The target was a histidine-containing phosphotransfer protein from Pentapetalae.

Target sequence: MENQKKRQAAYMKRSLLDQGYLDEQFIHLEELQDDANPNFVEEVVKLYYTDSARYVRNIELALENGPYDFARLDNMMYQFKGSSSSIGARRVKRHCSQFQEYCNAKNIEGCRNTFQEVKQEYDTLKTKLETYFQMER

Starting minibinder sequence: PSMRLRAMTTRQLRKEIARLKAEIARLHAIIANKKEDSPVRFQAKLQYLQDIFVLEEEIEALEEKLAAGEDDDQ

Co-folded model of the target and the binder:
Amino acid sequence: MENQKKRQAAYMKRSLLDQGYLDEQFIHLEELQDDANPNFVEEVVKLYYTDSARYVRNIELALENGPYDFARLDNMMYQFKGSSSSIGARRVKRHCSQFQEYCNAKNIEGCRNTFQEVKQEYDTLKTKLETYFQMER
Amino acid sequence: PSMRLRAMTTRQLRKEIARLKAEIARLHAIIANKKEDSPVRFQAKLQYLQDIFVLEEEIEALEEKLAAGEDDDQ
């Protein structure tokens, strides 16, 4: 049973990396886990969930009504991109970058469409990571 | 002298990108070698992750300039 759970968790992590849900930064996160911080990876990922909920809410509100402040939208997405980068959330990061390109182009429809993609990728990643950490227990 | 700061050559861009990548590698090594225990150590780990992100964004910006300059070097 424990060997089977270990194999399942290892397989799922490999799948997340191969499909690009995670990148090598997640491996660096695991390397930081030690006796001083024995749950470091999961703790950082939980902070990411809390921060991401706030970023998503604030960006969504800023996109609802004009006039639009593209510099502010870009800055909020930059912060979300930074949190995503810290855990290796490669797919989320890519969509954050695309959103910032639309901010630079002052293209509000591109921002809105890409923001929906960011939310979808984030929700998918969160579900997969929650499953992964269940296996890791 | 001050005009040099405005126009980096392809060689200067590659050198700066390499320097930033080496700094990222140094930060990873420092974090990996930290000793056990301390709330400061947890916060230091978080700060290193943020510092790496900022360096990666700088590299992306320089790589963008490099790609634009290489198109002009035809």
């Amino acid at each position: 049973m424990e060997n089977q759970k270990k194999r399942q968790a290892a397989y799922m992590k490999r799948s997340l990396l191969d499909q690009g849900y995670l990148d090598e930064q997640f491996i660096h996160l695991e390397e930081l886990q030690d006796d001083a911080n024995p749950n470091f990876v999961e703790e950082v990922v939980k902070l990411y969930y809390t921060d991401s909920a706030r970023y998503v809410r604030n960006i969504e509100l800023a996109l609802e009504n004009g006039p639009y402040d593209f510099a502010r939208l870009d800055n909020m997405m930059y912060q979300f991109k930074g949190s995503s980068s810290s855990i290796g959330a490669r797919r989320v990061k890519r969509h954050c970058s695309q959103f910032q390109e639309y901010c630079n182009a002052k293209n509000i429809e591109g921002c809105r469409n890409t923001f929906q993609e960011v939310k979808q990728e984030y929700d998918t990643l969160k579900t997969k990571l929650e499953t992964y950490f269940q296996m890791e227990r | 002298p001050s005009m040099r700061l405005r126009a980096m050559t392809t060689r200067q861009l590659r050198k700066e990108i390499a320097r930033l990548k080496a700094e990222i590698a140094r930060l990873h090594a420092i974090i990996a070698n930290k000793k056990e225990d301390s709330p400061v150590r947890f916060q230091a780990k978080l700060q290193y992750l943020q510092d790496i992100f900022v360096l990666e964004e700088e590299i992306e910006a320089l790589e963008e300039k490099l790609a634009a300059g290489e198109d002009d070097d035809q």

All structures and effects on binding described here were computed, not measured.

The first trial changed the binder's glutamate 36 to arginine in a loop, plus lysine 45 to arginine and glutamate 57 to leucine in helix 3, which badly hurt predicted binding. Lys45 had formed a salt bridge with target Asp34 and hydrogen bonds to target Asn37 and the Leu32 backbone, while Glu57 had paired with target Lys81. The variant could not be placed reliably on the target. Disrupted polar contacts may have been responsible, but no single replacement could be blamed.

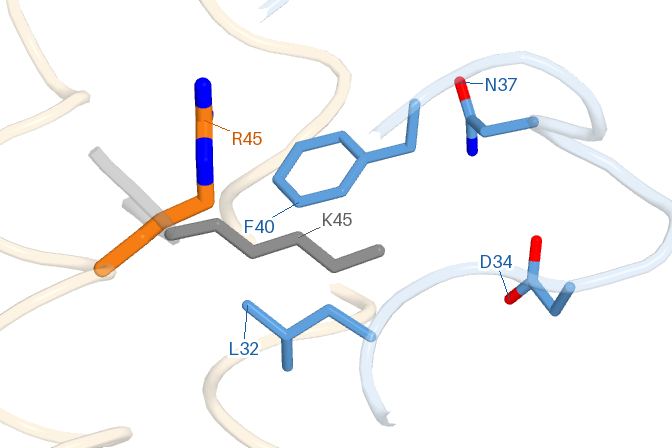
Lysine 45 to arginine near target Leu32, Asp34, Asn37 and Phe40, with the old side chain gray, the new one orange and target residues blue. Throughout, dashed lines are the polar contacts of just the one model drawn; only those that persist from model to model count as bonds in the text.

Trial 2 tested lysine 34 to proline in the binder's loop, and the computed verdict was beneficial. Lys34 had only grazed target Asp34, and proline made no lasting contact. Elsewhere, binder Tyr48 settled against target His28 and Leu32, hydrogen bonding to the histidine, while binder Glu60 lost its salt bridge to target Lys81. Proline may have helped indirectly by stiffening the loop. This variant became the parent sequence, the base for further replacements.

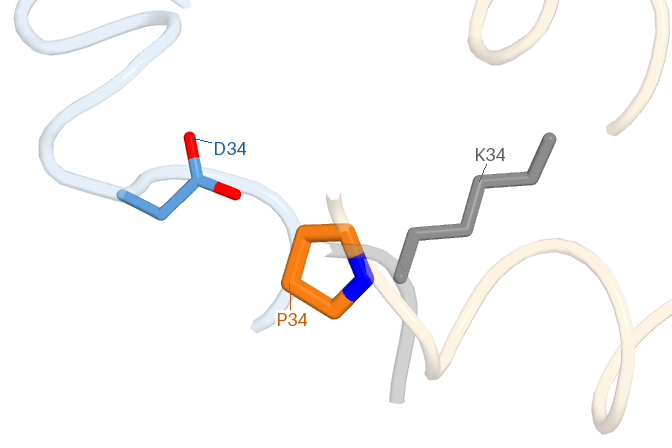
Lysine 34 to proline, with target Asp34.

In trial 3, the proline 39 to glutamate variant was predicted to bind less strongly than the parent sequence. Neither residue at this helix 3 position held a contact with the target, and neighboring Ser38 actually gained contacts with target Ala36 and Asn37. The contacts did not explain the decline.

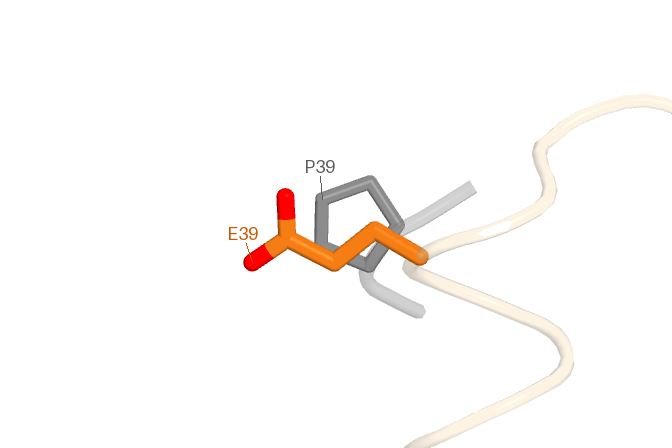
Proline 39 to glutamate, with no target residue near enough to show.

Isoleucine 31 to leucine, in helix 2, was harmful to modelled binding in trial 4. Both side chains rested against target Leu32, but binder Lys45 lost packing against target Leu32 and Asn37, and binder Tyr48 lost its hydrogen bond to target His28. The different branching may have unsettled these neighbors.

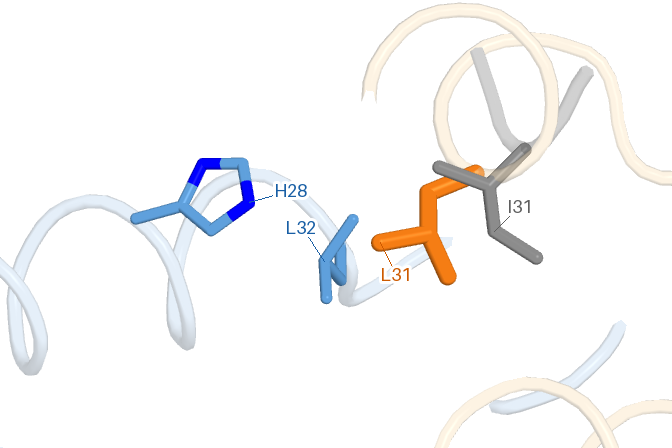
Isoleucine 31 to leucine, beside target His28 and Leu32.

Trial 5 evaluated histidine 28 to glutamine and alanine 29 to lysine in helix 2, with phenylalanine 42 to tyrosine in helix 3, which together greatly hurt predicted binding. No dependable complex emerged. The helix 2 residues had made little or no contact, whereas Phe42 had lain against target Asn37, Phe40, Glu43 and Leu47, making tyrosine's added hydroxyl a plausible suspect.

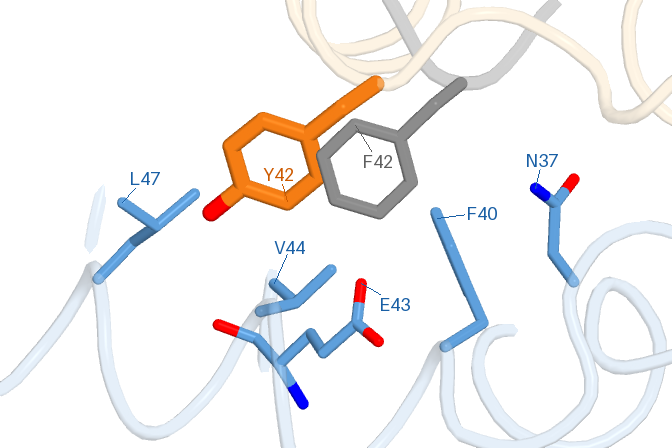
Phenylalanine 42 to tyrosine, overlaid on the parent's pose, with target Asn37, Phe40, Glu43 and Leu47.

Trial 6 paired lysine 21 to glutamate with phenylalanine 42 to tyrosine, and the computed verdict was strongly detrimental. Lys21, in helix 2, had made no regular target contact, and again the binder's placement was uncertain. The shared tyrosine suggested a poor fit for a hydroxyl there, although it was never tested alone.

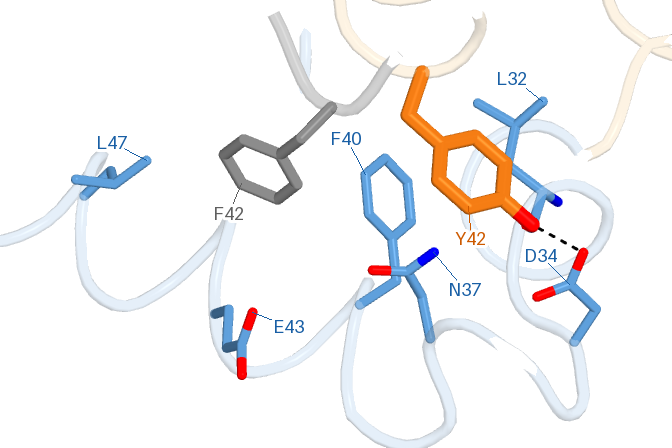
Phenylalanine 42 to tyrosine, near target Asn37, Phe40, Glu43 and Leu47.

The leucine 46 to glutamate variant of trial 7 was expected to bind far less strongly than the parent sequence. Leu46, in helix 3, had lightly touched target Phe40, Val44 and Leu47. The variant had no reliable bound position, probably because burying a charge against this hydrophobic patch was costly.

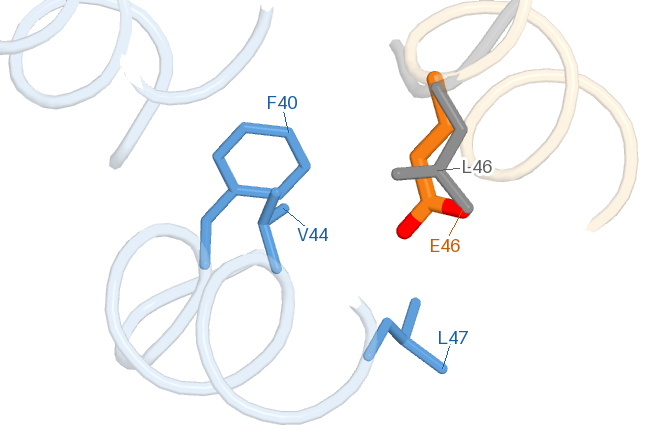
Leucine 46 to glutamate, overlaid on the parent's pose, with target Phe40, Val44 and Leu47.

For predicted binding, leucine 46 to phenylalanine was harmful in trial 8. The ring reached target Val44, Leu47, Tyr48, Ser83 and Ser86, but the binder shifted, and its Lys45 lost both packing and a backbone hydrogen bond with target Leu32. The extra bulk seemed to buy local contact at the expense of the wider fit.

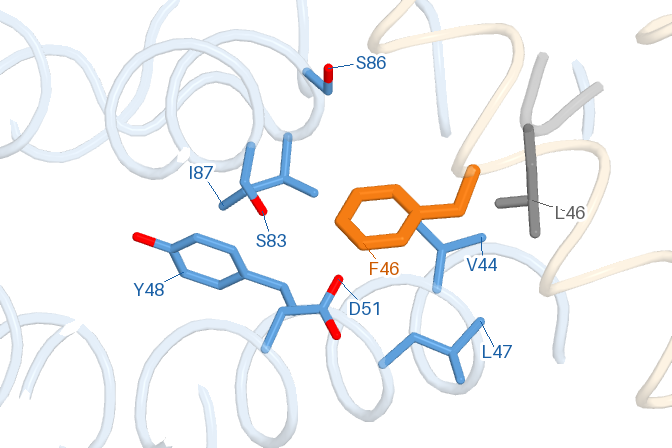
Leucine 46 to phenylalanine, among target Val44, Leu47, Tyr48, Ser83 and Ser86.

Trial 9 evaluated leucine 46 to alanine, which severely hurt modelled binding. No convincing complex formed, and alanine was probably too short to cover target Phe40, Val44 and Leu47. Taken with the glutamate and phenylalanine results, this suggested that a medium-sized hydrophobic side chain mattered here, however light its contacts looked.

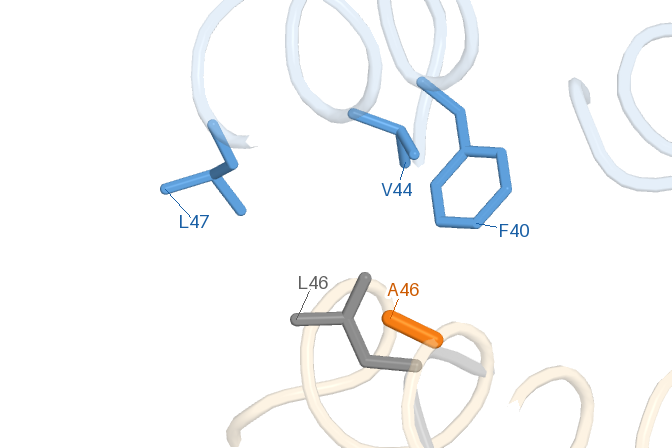
Leucine 46 to alanine, overlaid on the parent's pose, with target Phe40, Val44 and Leu47.

Trial 10 combined phenylalanine 42 to isoleucine and tyrosine 48 to methionine, both in helix 3, and the prediction was sharply unfavorable. Phe42 had covered the area around target Phe40, while binder Tyr48 had leaned on target Leu32 and hydrogen bonded to target His28. The variant found no trustworthy placement, perhaps because aliphatic side chains could not reproduce the flat rings or the hydroxyl.

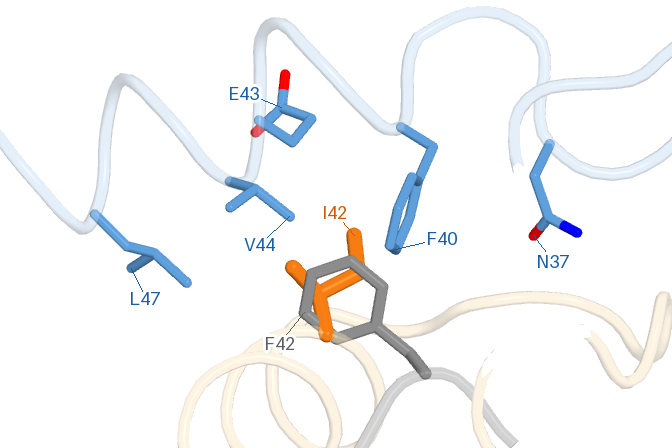
Phenylalanine 42 to isoleucine, with target Asn37, Phe40, Glu43, Val44 and Leu47.

In trial 11, the leucine 49 to alanine variant was predicted to bind much more weakly than the parent sequence. Leu49, in helix 3, had nestled against target Leu29, Leu32 and Phe40. Shortening it probably left a gap in this hydrophobic cluster, and the bound arrangement became uncertain.

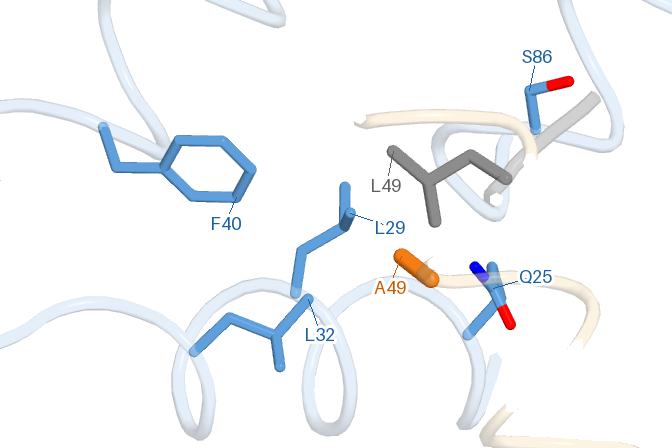
Leucine 49 to alanine, facing target Leu29, Leu32 and Phe40.

Aspartate 37 to histidine in the loop, together with valine 54 to glutamate in helix 3, was beneficial for computed binding in trial 12. Asp37 had lacked a stable contact, whereas His37 met target Leu32 and hydrogen bonded to target Asp34. Position 54 only brushed target Tyr78 before and after. Meanwhile, target His28 traded its hydrogen bond with binder Tyr48 for one with binder His28. Removing a negative charge near target Asp34 may have helped, but neither replacement was isolated. Both entered the parent sequence.

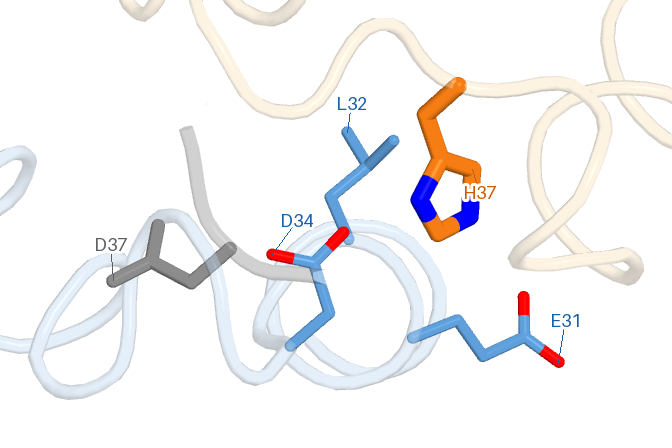
Aspartate 37 to histidine, with the old binder overlaid on the new pose near target Glu31, Leu32 and Asp34.

Trial 13 evaluated valine 40 to glutamate, early in helix 3, which hurt predicted binding. Valine had made no persistent contact and glutamate only skimmed target Asn37, so the contacts offered no clear reason.

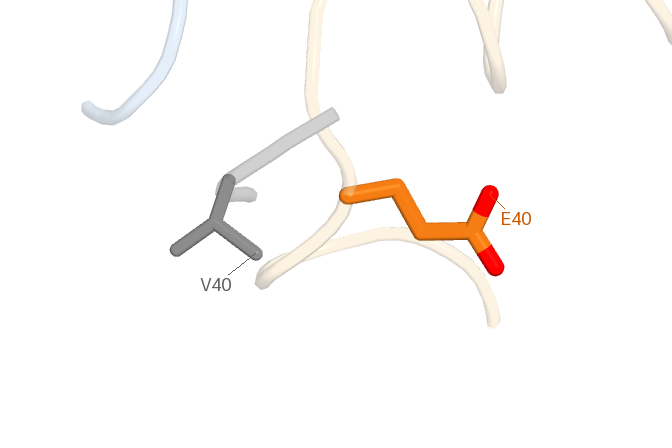
Valine 40 to glutamate, with no target residue close enough to draw.

Trial 14 combined phenylalanine 42 to valine, lysine 45 to arginine and phenylalanine 53 to alanine, and the computed verdict was highly detrimental. Along helix 3, Phe42 and Lys45 had engaged target Phe40 and its surroundings, while Phe53 had lain across target Tyr78, Lys81, Gly82, Ser85 and Lys93. The variant could not be positioned with confidence. Lost aromatic surface, altered hydrogen bonding or both could have been responsible.

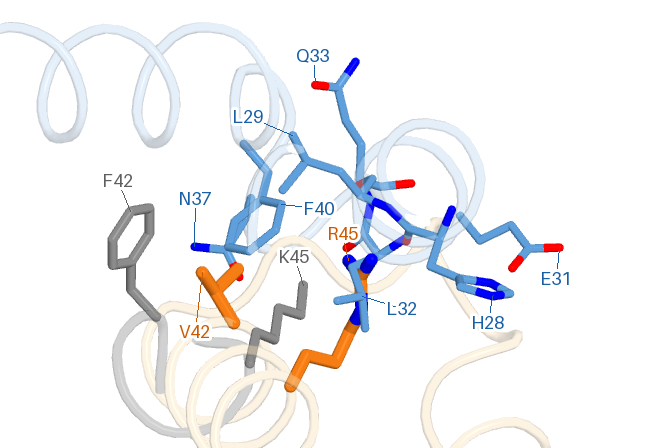
Lysine 45 to arginine and phenylalanine 42 to valine, overlaid on the parent's pose, near target Leu32, Asn37 and Phe40.

With alanine 29 to lysine, proline 39 to glutamate and isoleucine 52 to glutamine, the trial 15 variant was predicted to bind far more strongly than the parent sequence. In helix 3, Ile52 had hardly reached target Gln25, but the amide of Gln52 hydrogen bonded to it. Positions 29 and 39 still held no target contact. The binder's N-terminal end also joined in, with Ser2 against target Tyr78 and Met3 touching target Ala71 and forming a backbone hydrogen bond with target Asp74, while helix 2 lost contacts with target His28.

Matching one amide with another was an appealing explanation, but the gain belonged to the combination. All three replacements were carried forward, including Glu39, which had been unfavorable alone in an earlier parent.

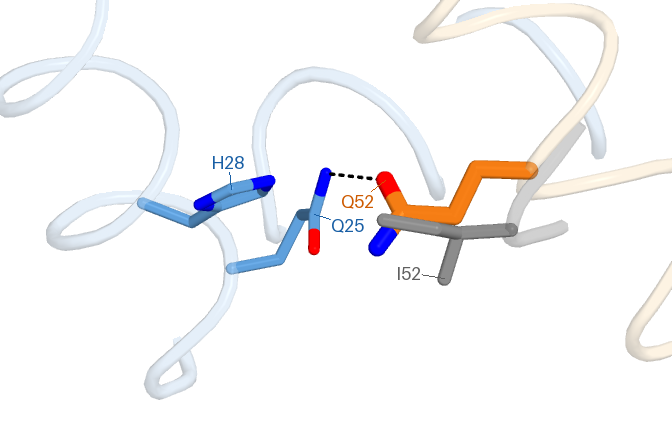
Isoleucine 52 to glutamine, with target Gln25 and His28.

In trial 16, phenylalanine 42 to leucine with glutamate 56 to methionine was very harmful to modelled binding. Leu42 kept contact with target Phe40 but not Asn37 or Glu43. Farther along helix 3, uncharged Met56 could not maintain the salt bridge to target Lys93. The new contacts of binder Ser2 and Met3 were lost too, so the damage may have had several sources.

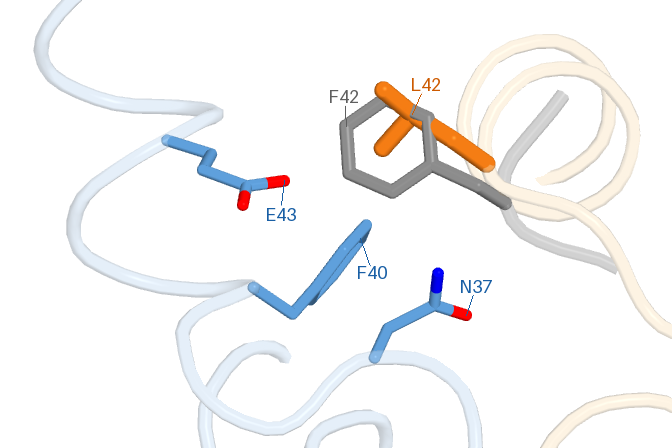
Phenylalanine 42 to leucine, beside target Asn37, Phe40 and Glu43.

Trial 17 evaluated glutamine 52 to leucine, glutamate 54 to phenylalanine and glutamate 57 to tryptophan, which greatly hurt predicted binding. In the parent sequence, Gln52 and Glu54 had hydrogen bonded to target Gln25 and Tyr78 respectively, and Glu57 had formed a salt bridge with target Lys81. These bonds disappeared, as did contacts from the binder's N-terminal end. Leu52 rested on target His28 and Trp57 on target Tyr78, which Phe54 scarcely reached. Hydrophobic bulk apparently made a poor substitute for polar pairing.

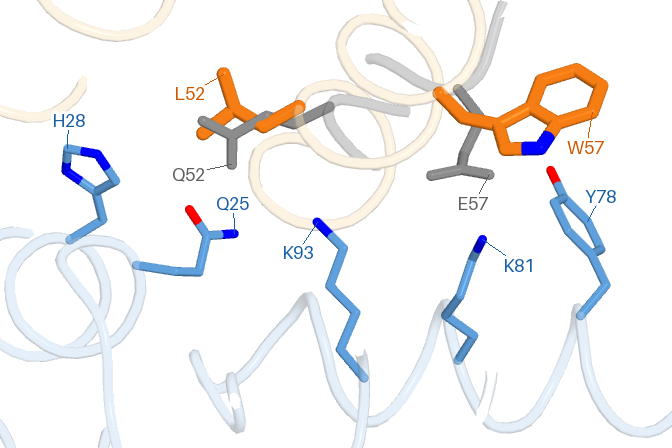
Glutamate 57 to tryptophan and glutamine 52 to leucine, with target Gln25, His28, Tyr78 and Lys81.

Trial 18 tested phenylalanine 42 to methionine, glutamine 52 to asparagine and phenylalanine 53 to histidine, and the computed verdict was severely detrimental. Met42 lost contact with target Glu43, the shorter Asn52 no longer bonded to target Gln25, and His53 lost target Tyr78. Binder Tyr48 also let go of target His28. Each new side chain seemed to cover less of the target, though their separate costs were unknown.

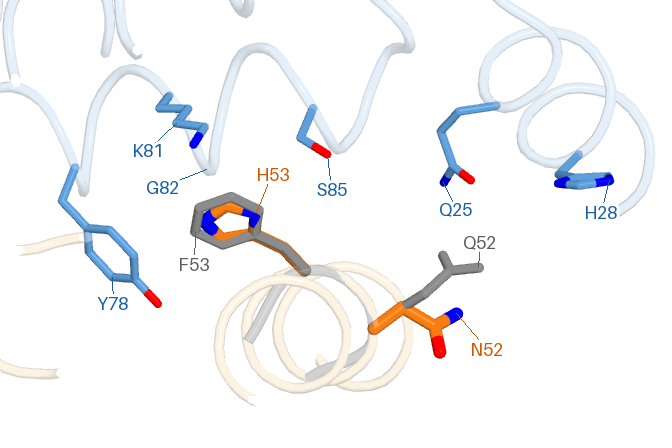
Phenylalanine 53 to histidine and glutamine 52 to asparagine, with target Gln25, His28, Tyr78, Lys81, Gly82 and Ser85.

In trial 19, the variant with methionine 3 to lysine and glutamine 52 to leucine was expected to bind less strongly than the parent sequence. Met3, in helix 1, had tucked among target Phe70, Ala71, Asp74, Cys103 and Asn104. Lys3 held no contact there, perhaps because its charge did not suit the partly hydrophobic site. Leu52 also gave up the hydrogen bond to target Gln25, and binder Arg6 lost its salt bridge to target Glu101, so either replacement could have contributed.

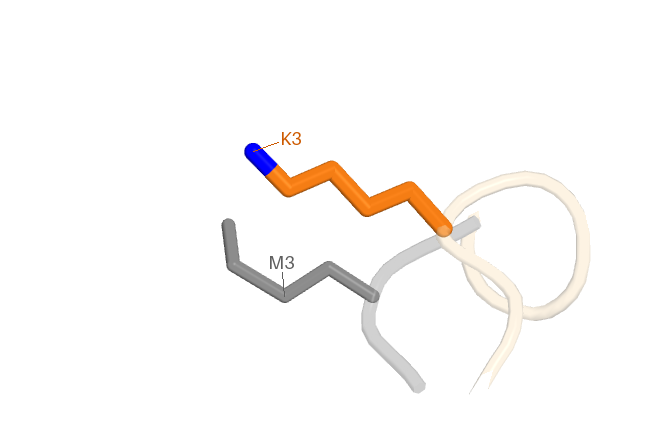
Methionine 3 to lysine, with the old binder overlaid on the new pose and no target residue near enough to show.

The best design overall came from trial 15 and was predicted to bind far better than the start. It carried lysine 34 to proline, aspartate 37 to histidine, valine 54 to glutamate, alanine 29 to lysine, proline 39 to glutamate and isoleucine 52 to glutamine, and its interface was modelled with confidence.

Final sequence: PSMRLRAMTTRQLRKEIARLKAEIARLHKIIANPKEHSEVRFQAKLQYLQDQFELEEEIEALEEKLAAGEDDDQ

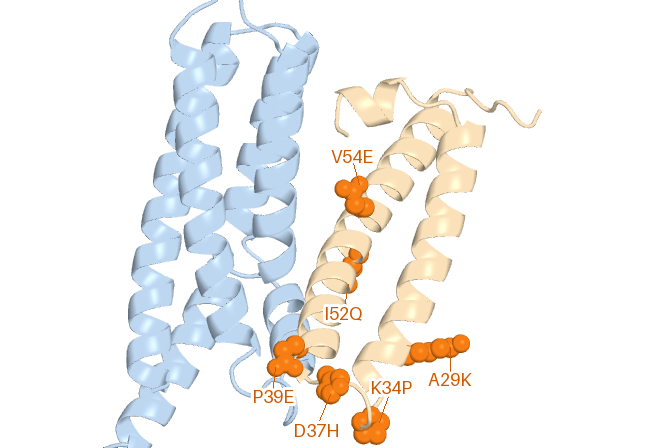
The whole final complex, with the target pale blue, the binder pale orange and side chains that differ from the start as orange spheres.

For this target, the predictions favored an interface carried by the hydrophobic face of binder helix 3. That meant phenylalanine at 42 against target Phe40 and Glu43, leucine at 46 against target Phe40 and Leu47, leucine at 49 against target Leu29, Leu32 and Phe40, and phenylalanine at 53 across target Tyr78, Lys81, Gly82 and Ser85. The evidence was most direct for the leucines, since the phenylalanines were only changed in combinations.

Around that core, the predictions favored matched polar partners: Lys45 with target Asp34 and Asn37, Tyr48 with target His28, Gln52 with target Gln25, and glutamates at 54, 56 and 57 with target Tyr78, Lys93 and Lys81 respectively. They also favored proline at binder position 34, and the best design added a hydrophobic contact from Met3 near target Phe70. The changes to avoid, as modelled, were shrinking the core side chains, adding charge or bulk at 46, and combinations that replaced Phe42 or Lys45 or traded the polar partners for hydrophobic residues.